# Interface mutations in a minibinder designed against a Penaeus polyubiquitin

The target was putative polyubiquitin-B isoform X1 from Penaeus.

Target sequence: MFIHIIIPTGRRIVVEADRYDTIKRVKEVIGQKEDVPAEDLRLHHAGQLLDDDRTLDRCNISEGSKLTLRFRLREDEGGQPTFLLHVVTPTDKTVSVEVGPATTGRQLKTMIRRESEEAFWESEQHLLVRDLEMQDDKTLGDYGITKETVIRMQNVPCLRLHIGSSRESCEASAYS

Starting binder sequence: SELKAKYERLRREYRDYLRQYRRDAKNPSGEKSREKLREQRHILKVLMAQIARIKAKLEAEEAAEKKAAKKNQ

Co-folded model of the target and the binder:
């Protein structure tokens, strides 16, 4: 089948692929055509980052489907290697974003909105790291976030006793 | 040649994208604008690396053609 790849500059290319080909295989084909290492490529479909190990069929990709290509960031603003961070949404879906220790909470929220089909607005994102709400001006490094850390998002503010409290736990709003 | 056409296309693509980046960079506003500009700089860096790889292939191809031509003299 033939699929369409939109290069980050807006140029379109066409790739012949099999429905059982993995995303990893498709990235290898693109990398050879475009002279870019496949490991530097990220494929998106319907606004969602595609996992290398899934087949085109499992990603609901068919004849004439349009995929968006992005280039991997190798380092964050502080010169540290990037990694994939997994964020669990209030609907129990996972959004994966490429980040590093110098990524701020504000930047992370913008990345999540861009990578999510649900388009969570930054002001509605409340990101929890070990029951603490991440601050927009703090970095992932400030919270000790690594590739093994899972971030939970909630759509209600974290209510916690911050000043003078011996607890660092977040109490979600009692809204229901 | 197909490789030369690819090289010239990528150089044009880089130039056009650099012009777009420069226009966008003149009037930055807010966090979303800074993030966009950062991504655009990354794209330019990747394009330059692509061009360099293709240029090296072209130079190797031309050198091989010259060596073959000397051998036939």
């Amino acid at each position: 089948m033939f699929i369409h790849i939109i290069i980050p500059t807006g140029r379109r290319i066409v790739v012949e692929a099999d429905r059982y080909d993995t995303i990893k295989r498709v990235k290898e084909v693109i990398g050879q055509k475009e002279d870019v290492p496949a490991e530097d490529l990220r494929l998106h479909h319907a606004g969602q980052l595609l996992d290398d190990d899934r087949t085109l069929d499992r990603c609901n990709i068919s004849e004439g489907s349009k995929l968006t290509l992005r280039f991997r960031l190798r380092e964050d603003e502080g010169g540290q290697p990037t990694f994939l961070l997994h964020v669990v949404t209030p609907t129990d879906k996972t959004v994966s974003v490429e980040v590093g220790p110098a990524t701020t909470g504000r930047q992370l929220k913008t990345m999540i909105r861009r990578e999510s089909e649900e388009a969570f607005w930054e002001s509605e994102q409340h990101l929890l790291v070990r029951d603490l709400e991440m601050q927009d001006d703090k970095t992932l490094g400030d919270y000790g976030i690594t590739k093994e850390t899972v971030i939970r998002m909630q759509n209600v503010p974290c209510l916690r006793l911050h000043i003078g409290s011996s607890r660092e736990s977040c109490e979600a709003s009692a809204y229901s | 040649s197909e490789l030369k056409a690819k090289y010239e296309r990528l150089r044009r693509e880089y130039r056009d994208y650099l012009r777009q980046y420069r226009r966008d960079a003149k009037n930055p506003s807010g966090e979303k604008s800074r993030e966009k500009l950062r991504e655009q700089r990354h794209i330019l860096k990747v394009l330059m690396a692509q061009i360099a790889r293709i240029k090296a292939k072209l130079e190797a191809e031309e050198a091989a053609e010259k060596k073959a031509a000397k051998k036939n003299q």

All structures and binding effects described here were computed, and experiments might show otherwise.

## Contacts with target Thr9 and Glu34

When E13Y was introduced into the starting binder, the first parent sequence, predicted binding was greatly weakened. Glu13, on the binder's first helix, had formed a salt bridge with target Arg11 and had both hydrogen-bonded to and rested against target Thr9. The mutant could not be placed reliably on the target. A bulky, neutral tyrosine presumably could not replace the carboxylate, and Glu13 was retained.

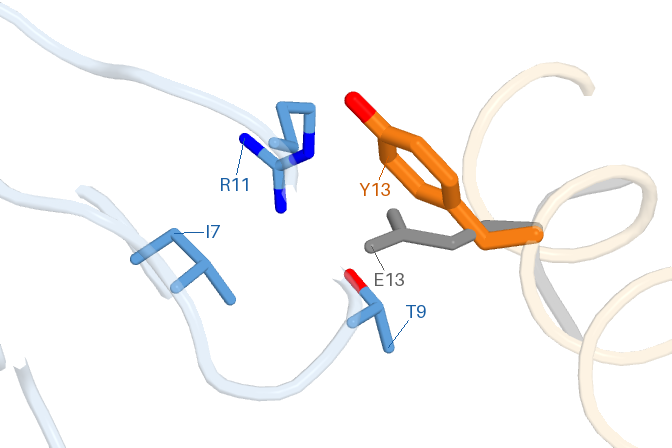
E13Y overlaid on the parent pose near target Ile7, Thr9 and Arg11, with the old side chain gray, the new one orange and target residues blue. Only one of the repeated predictions is pictured each time, with dashes for its possible hydrogen bonds; the description keeps to bonds found in a majority of the models.

For Q50P, on the second helix, the predicted outcome was a large loss of affinity. Binder Gln50 had hydrogen-bonded to the backbone of target Glu34 and lain against target Val36, whereas the mutant had no dependable binding mode. Proline lacks the side-chain amide and interrupts helical hydrogen bonding, and either defect could have been responsible. The mutation was discarded.

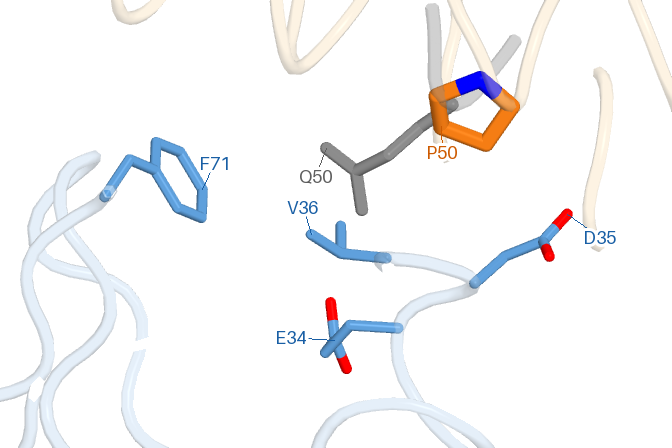
Q50P beside target Glu34, Asp35, Val36 and Phe71.

Swapping in L47P left the design a much weaker binder in the predictions. Leu47, about one turn earlier on the same helix, had leaned on target Thr9, and its replacement left the complex poorly defined. Proline probably distorted the helix, so this mutant said little about the leucine contact itself. The parent sequence was unchanged.

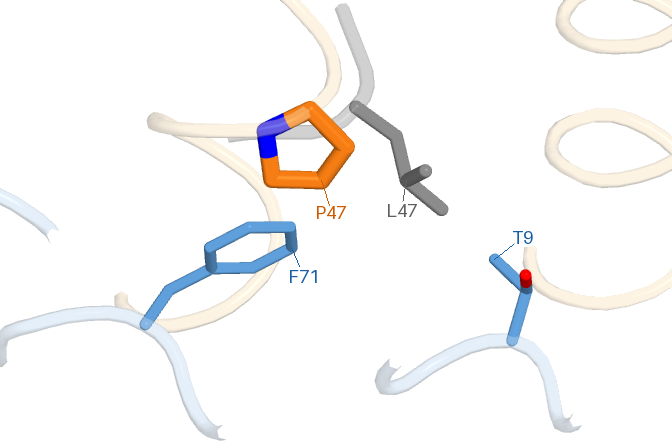
L47P with target Thr9 and Phe71.

## Along the second helix

When H42N was introduced, modelled binding improved, and the mutant became the parent sequence. Binder His42 had packed against target Phe71, Arg72 and Leu73 while hydrogen-bonding to the Arg72 backbone. Asparagine kept that bond and the Leu73 contact. Elsewhere, binder Arg38 gained a hydrogen bond to the backbone of target Glu75, binder Lys45 formed a salt bridge with the same glutamate, and binder Glu13 shifted its packing from target Thr9 to Arg11. The compact amide may have satisfied the target backbone while letting nearby residues settle more favorably.

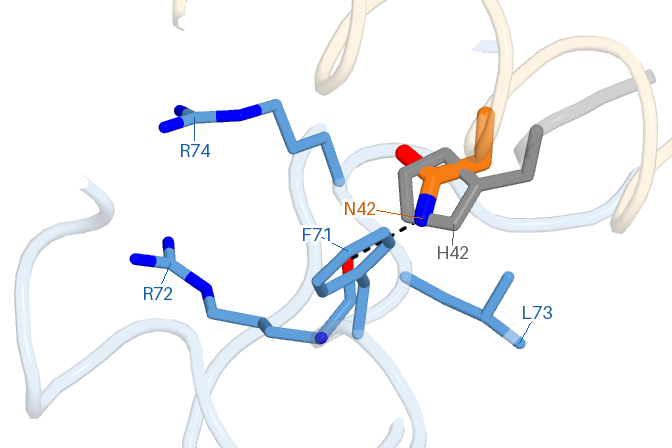
H42N alongside target Phe71, Arg72, Leu73 and Arg74.

For I54V, the prediction was a gain of affinity, and the mutation was carried forward. Both side chains rested against target Asp35, and the only other change was that binder Val46 lost contact with target Val36. The contacts did not explain the gain, although a smaller nonpolar group may have fitted more easily beside the charged aspartate.

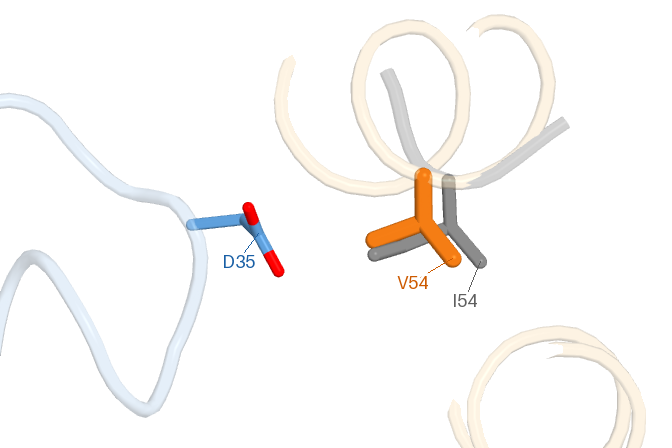
I54V next to target Asp35.

Swapping in V46I gave a binder predicted to be about as good as the parent sequence. Isoleucine preserved the valine's contact with target Phe71 and also reached target Arg74. The extra carbon was apparently tolerated without benefit, and Val46 stayed.

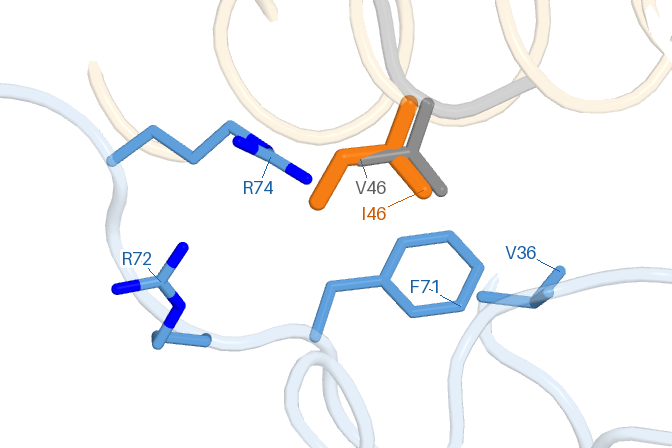
V46I among target Val36, Phe71, Arg72 and Arg74.

When N42W was introduced, predicted binding was weakened. Tryptophan maintained the hydrogen bond to the backbone of target Arg72 and spread its packing from target Leu73 across Arg72 to Glu75, but binder Glu13 lost its hydrogen bond to target Thr9. As with histidine, a ring touched more of the target yet fared worse than asparagine, suggesting that bulk here compromised the fit elsewhere. Asn42 was kept.

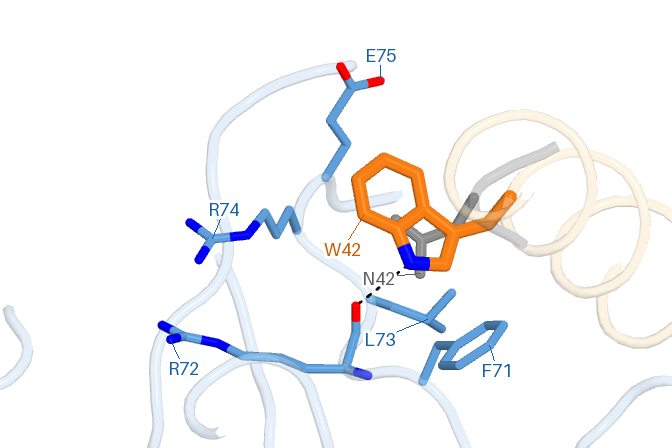
N42W against target residues Phe71 through Glu75.

## Charged side chains facing target Arg11 and Asp35

For E13Q, the computed outcome was a large loss of affinity. Glutamine only grazed target Thr9 and Arg11, giving up the glutamate's hydrogen bond and salt bridge. New contacts from binder Arg38 and Arg41 to target Glu75, and from binder Val46 to target Val36, did not compensate. Because glutamine is nearly the same size as glutamate, the result pointed to a need for the negative charge, and the mutation was rejected.

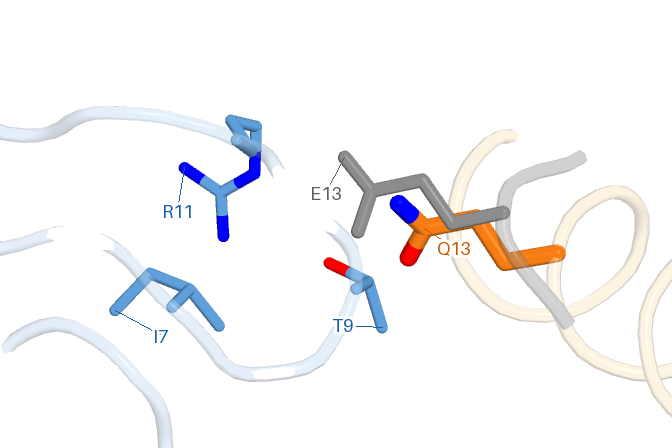
E13Q near target Ile7, Thr9 and Arg11.

Swapping in R53Q left a binder expected to be far weaker, so Arg53 was retained. The arginine had hydrogen-bonded to the backbone of target Asp35 and lain against target Pro37, whereas glutamine scarcely reached Asp35. The hydrogen bond from binder Glu13 to target Thr9 also disappeared. The length of arginine, and perhaps its charge beside an acidic stretch, seemed to suit this site.

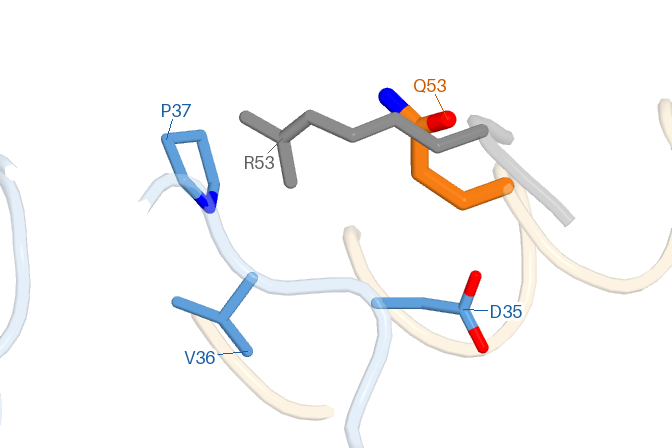
R53Q with target Asp35, Val36 and Pro37.

## Around target Pro8, Thr9 and Phe71

When I43N was introduced, predicted binding improved, and this mutant became the parent sequence. Binder Ile43 had touched target Pro8 and Phe71, while asparagine touched only Phe71. Meanwhile, binder Glu13 regained its packing against target Thr9, and binder Glu39 came to rest on target Leu73. Asparagine made no hydrogen bond to the target, so the benefit may have come from removing nonpolar bulk and allowing other contacts to close.

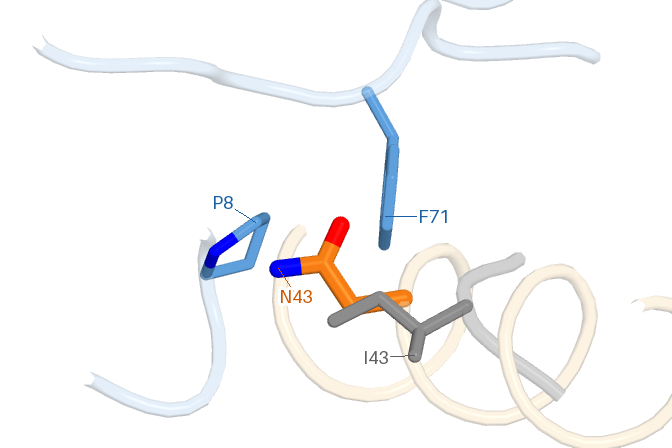
I43N beside target Pro8 and Phe71.

For V46W, the modelled result was a large drop in affinity. Where valine had met only target Phe71, tryptophan also contacted target Asp40, Arg72 and Arg74 and hydrogen-bonded to the Arg72 backbone. However, the binder shifted: its Lys45 reached target Arg74, while its Arg38 lost contact with target Glu75, Asp76 and Glu77. The indole was probably too large for the original arrangement, and the mutation was dropped.

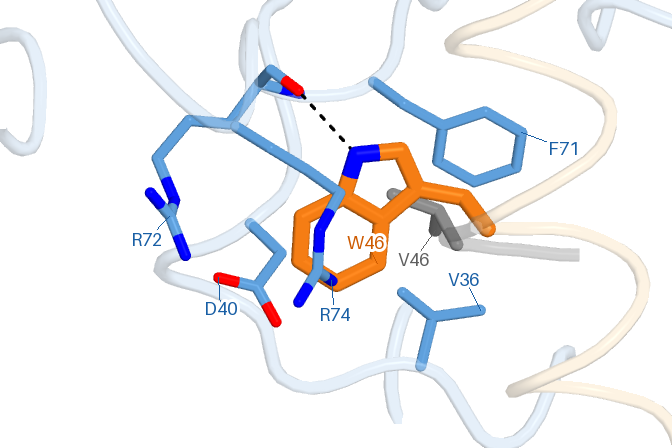
V46W among target Val36, Asp40, Phe71, Arg72 and Arg74.

Swapping in E13K made the design a much weaker predicted binder. The glutamate had engaged target Thr9 and Arg11, but with lysine no trustworthy complex emerged. A positive charge would be expected to repel Arg11, and together with tyrosine and glutamine this result supported a requirement for the carboxylate. The parent sequence stood.

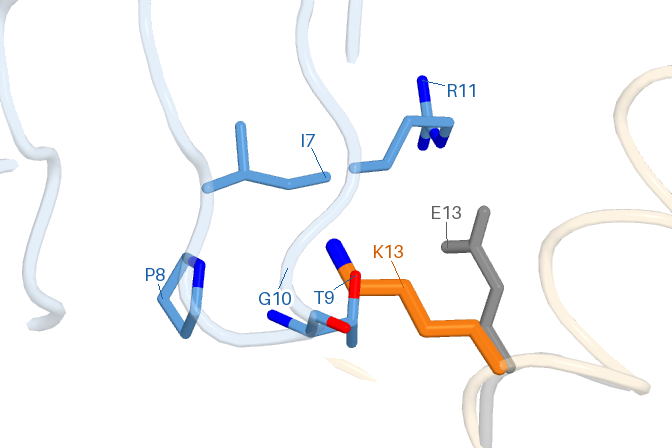
E13K overlaid on the parent pose, with target Ile7, Pro8, Thr9, Gly10 and Arg11.

## The second helix from its C-terminal end to its middle

When V54A was introduced, computed binding was weakened, and Val54 was kept. Alanine lost the valine's contact with target Asp35 and found no stable replacement. Also lost were the salt bridge from binder Lys6 to Asp35 and the packing of binder Leu47 and Arg53 against target Phe71 and Pro37, respectively. Valine thus outperformed both a larger and a smaller side chain, implying a preference for intermediate size.

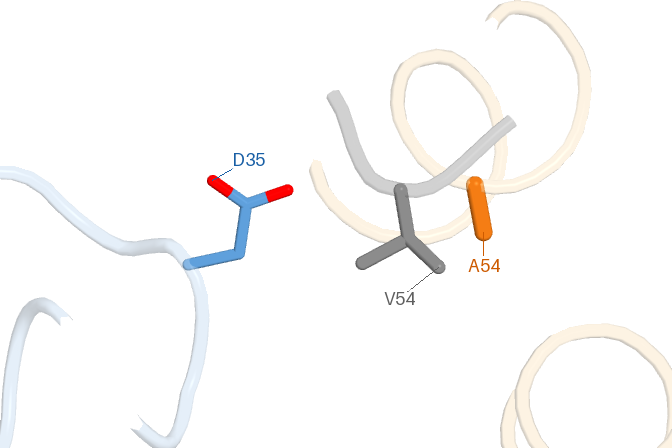
V54A next to target Asp35.

For K67I, the predicted outcome was essentially no change in affinity. Neither lysine nor isoleucine made a lasting contact with the target from this position near the binder's C-terminus, which probably explained the indifference. The mutation was not adopted.

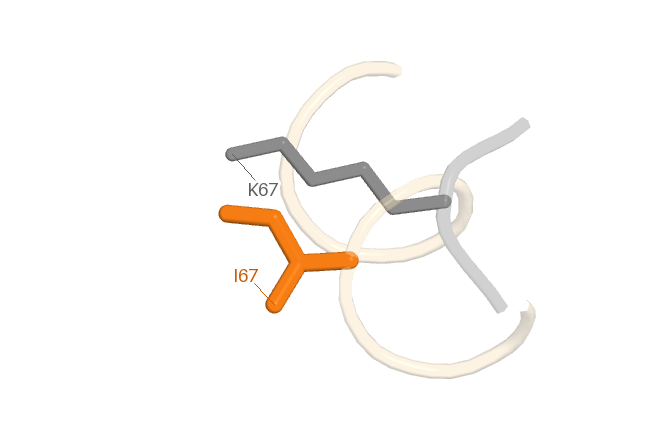
K67I, with no target residue near enough to be drawn.

Swapping in E39V left a roughly equivalent binder in the predictions. Valine preserved the contact with target Leu73 but gave up the glutamate's salt bridge to target Arg70. That ion pair either contributed little or was offset by the nonpolar contact, and Glu39 remained.

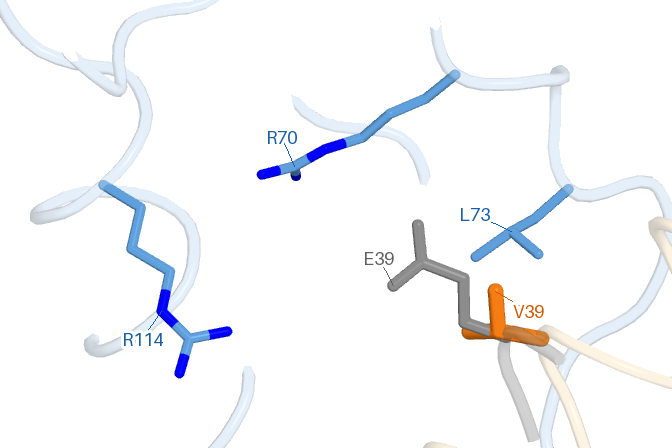
E39V with target Arg70, Leu73 and Arg114.

When N43F was introduced, modelled binding was weakened. Phenylalanine reached target Pro8 and Thr9 in addition to Phe71, binder Tyr17 met Pro8, and binder Gln50 gained a hydrogen bond to target Glu34. Against this, binder Glu13 lost its hydrogen bond and packing with Thr9, and binder Arg38 lost its bond to the backbone of target Glu75. Like isoleucine, the ring may have kept Glu13 from settling against Thr9. Asn43 was retained.

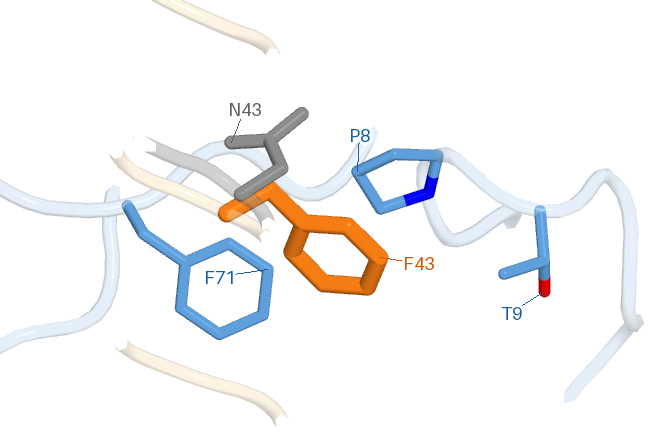
N43F beside target Pro8, Thr9 and Phe71.

## The interface as a whole

The best design combined H42N, I43N and I54V. It was predicted to bind far better than the starting binder, and its interface was modelled with confidence.

Final binder sequence: SELKAKYERLRREYRDYLRQYRRDAKNPSGEKSREKLREQRNNLKVLMAQIARVKAKLEAEEAAEKKAAKKNQ

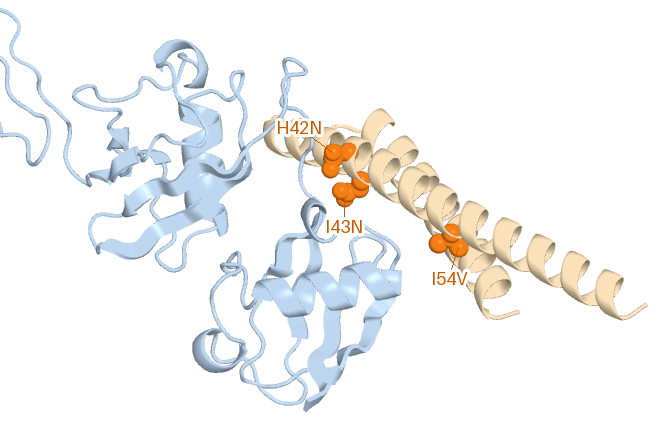
The final complex, with the target pale blue, the binder pale orange and the side chains changed by H42N, I43N and I54V as orange spheres.

The predictions favored a binder anchored by glutamate at position 13, facing target Thr9 and Arg11, and by arginine at position 53, reaching the backbone of target Asp35. Along the target stretch from Phe71 to Arg74, they favored compact side chains: asparagine at binder position 42 for backbone hydrogen bonds, asparagine at 43, and valine or isoleucine at 46 against Phe71. Valine was the best size tested at position 54. Binder Leu47 and Gln50 also lay in the interface, but were replaced only by proline, so their side-chain preferences remained open. Positions 39 and 67 each tolerated a nonpolar replacement.

The predictions disfavored proline within the contacting part of the second helix, loss or reversal of the charge at position 13, shortening to glutamine at 53 or alanine at 54, and large aromatic residues at 42, 43 or 46. Those rings added local contacts while others were lost elsewhere, suggesting that this target was better served by side chains that let both binder helices sit well together.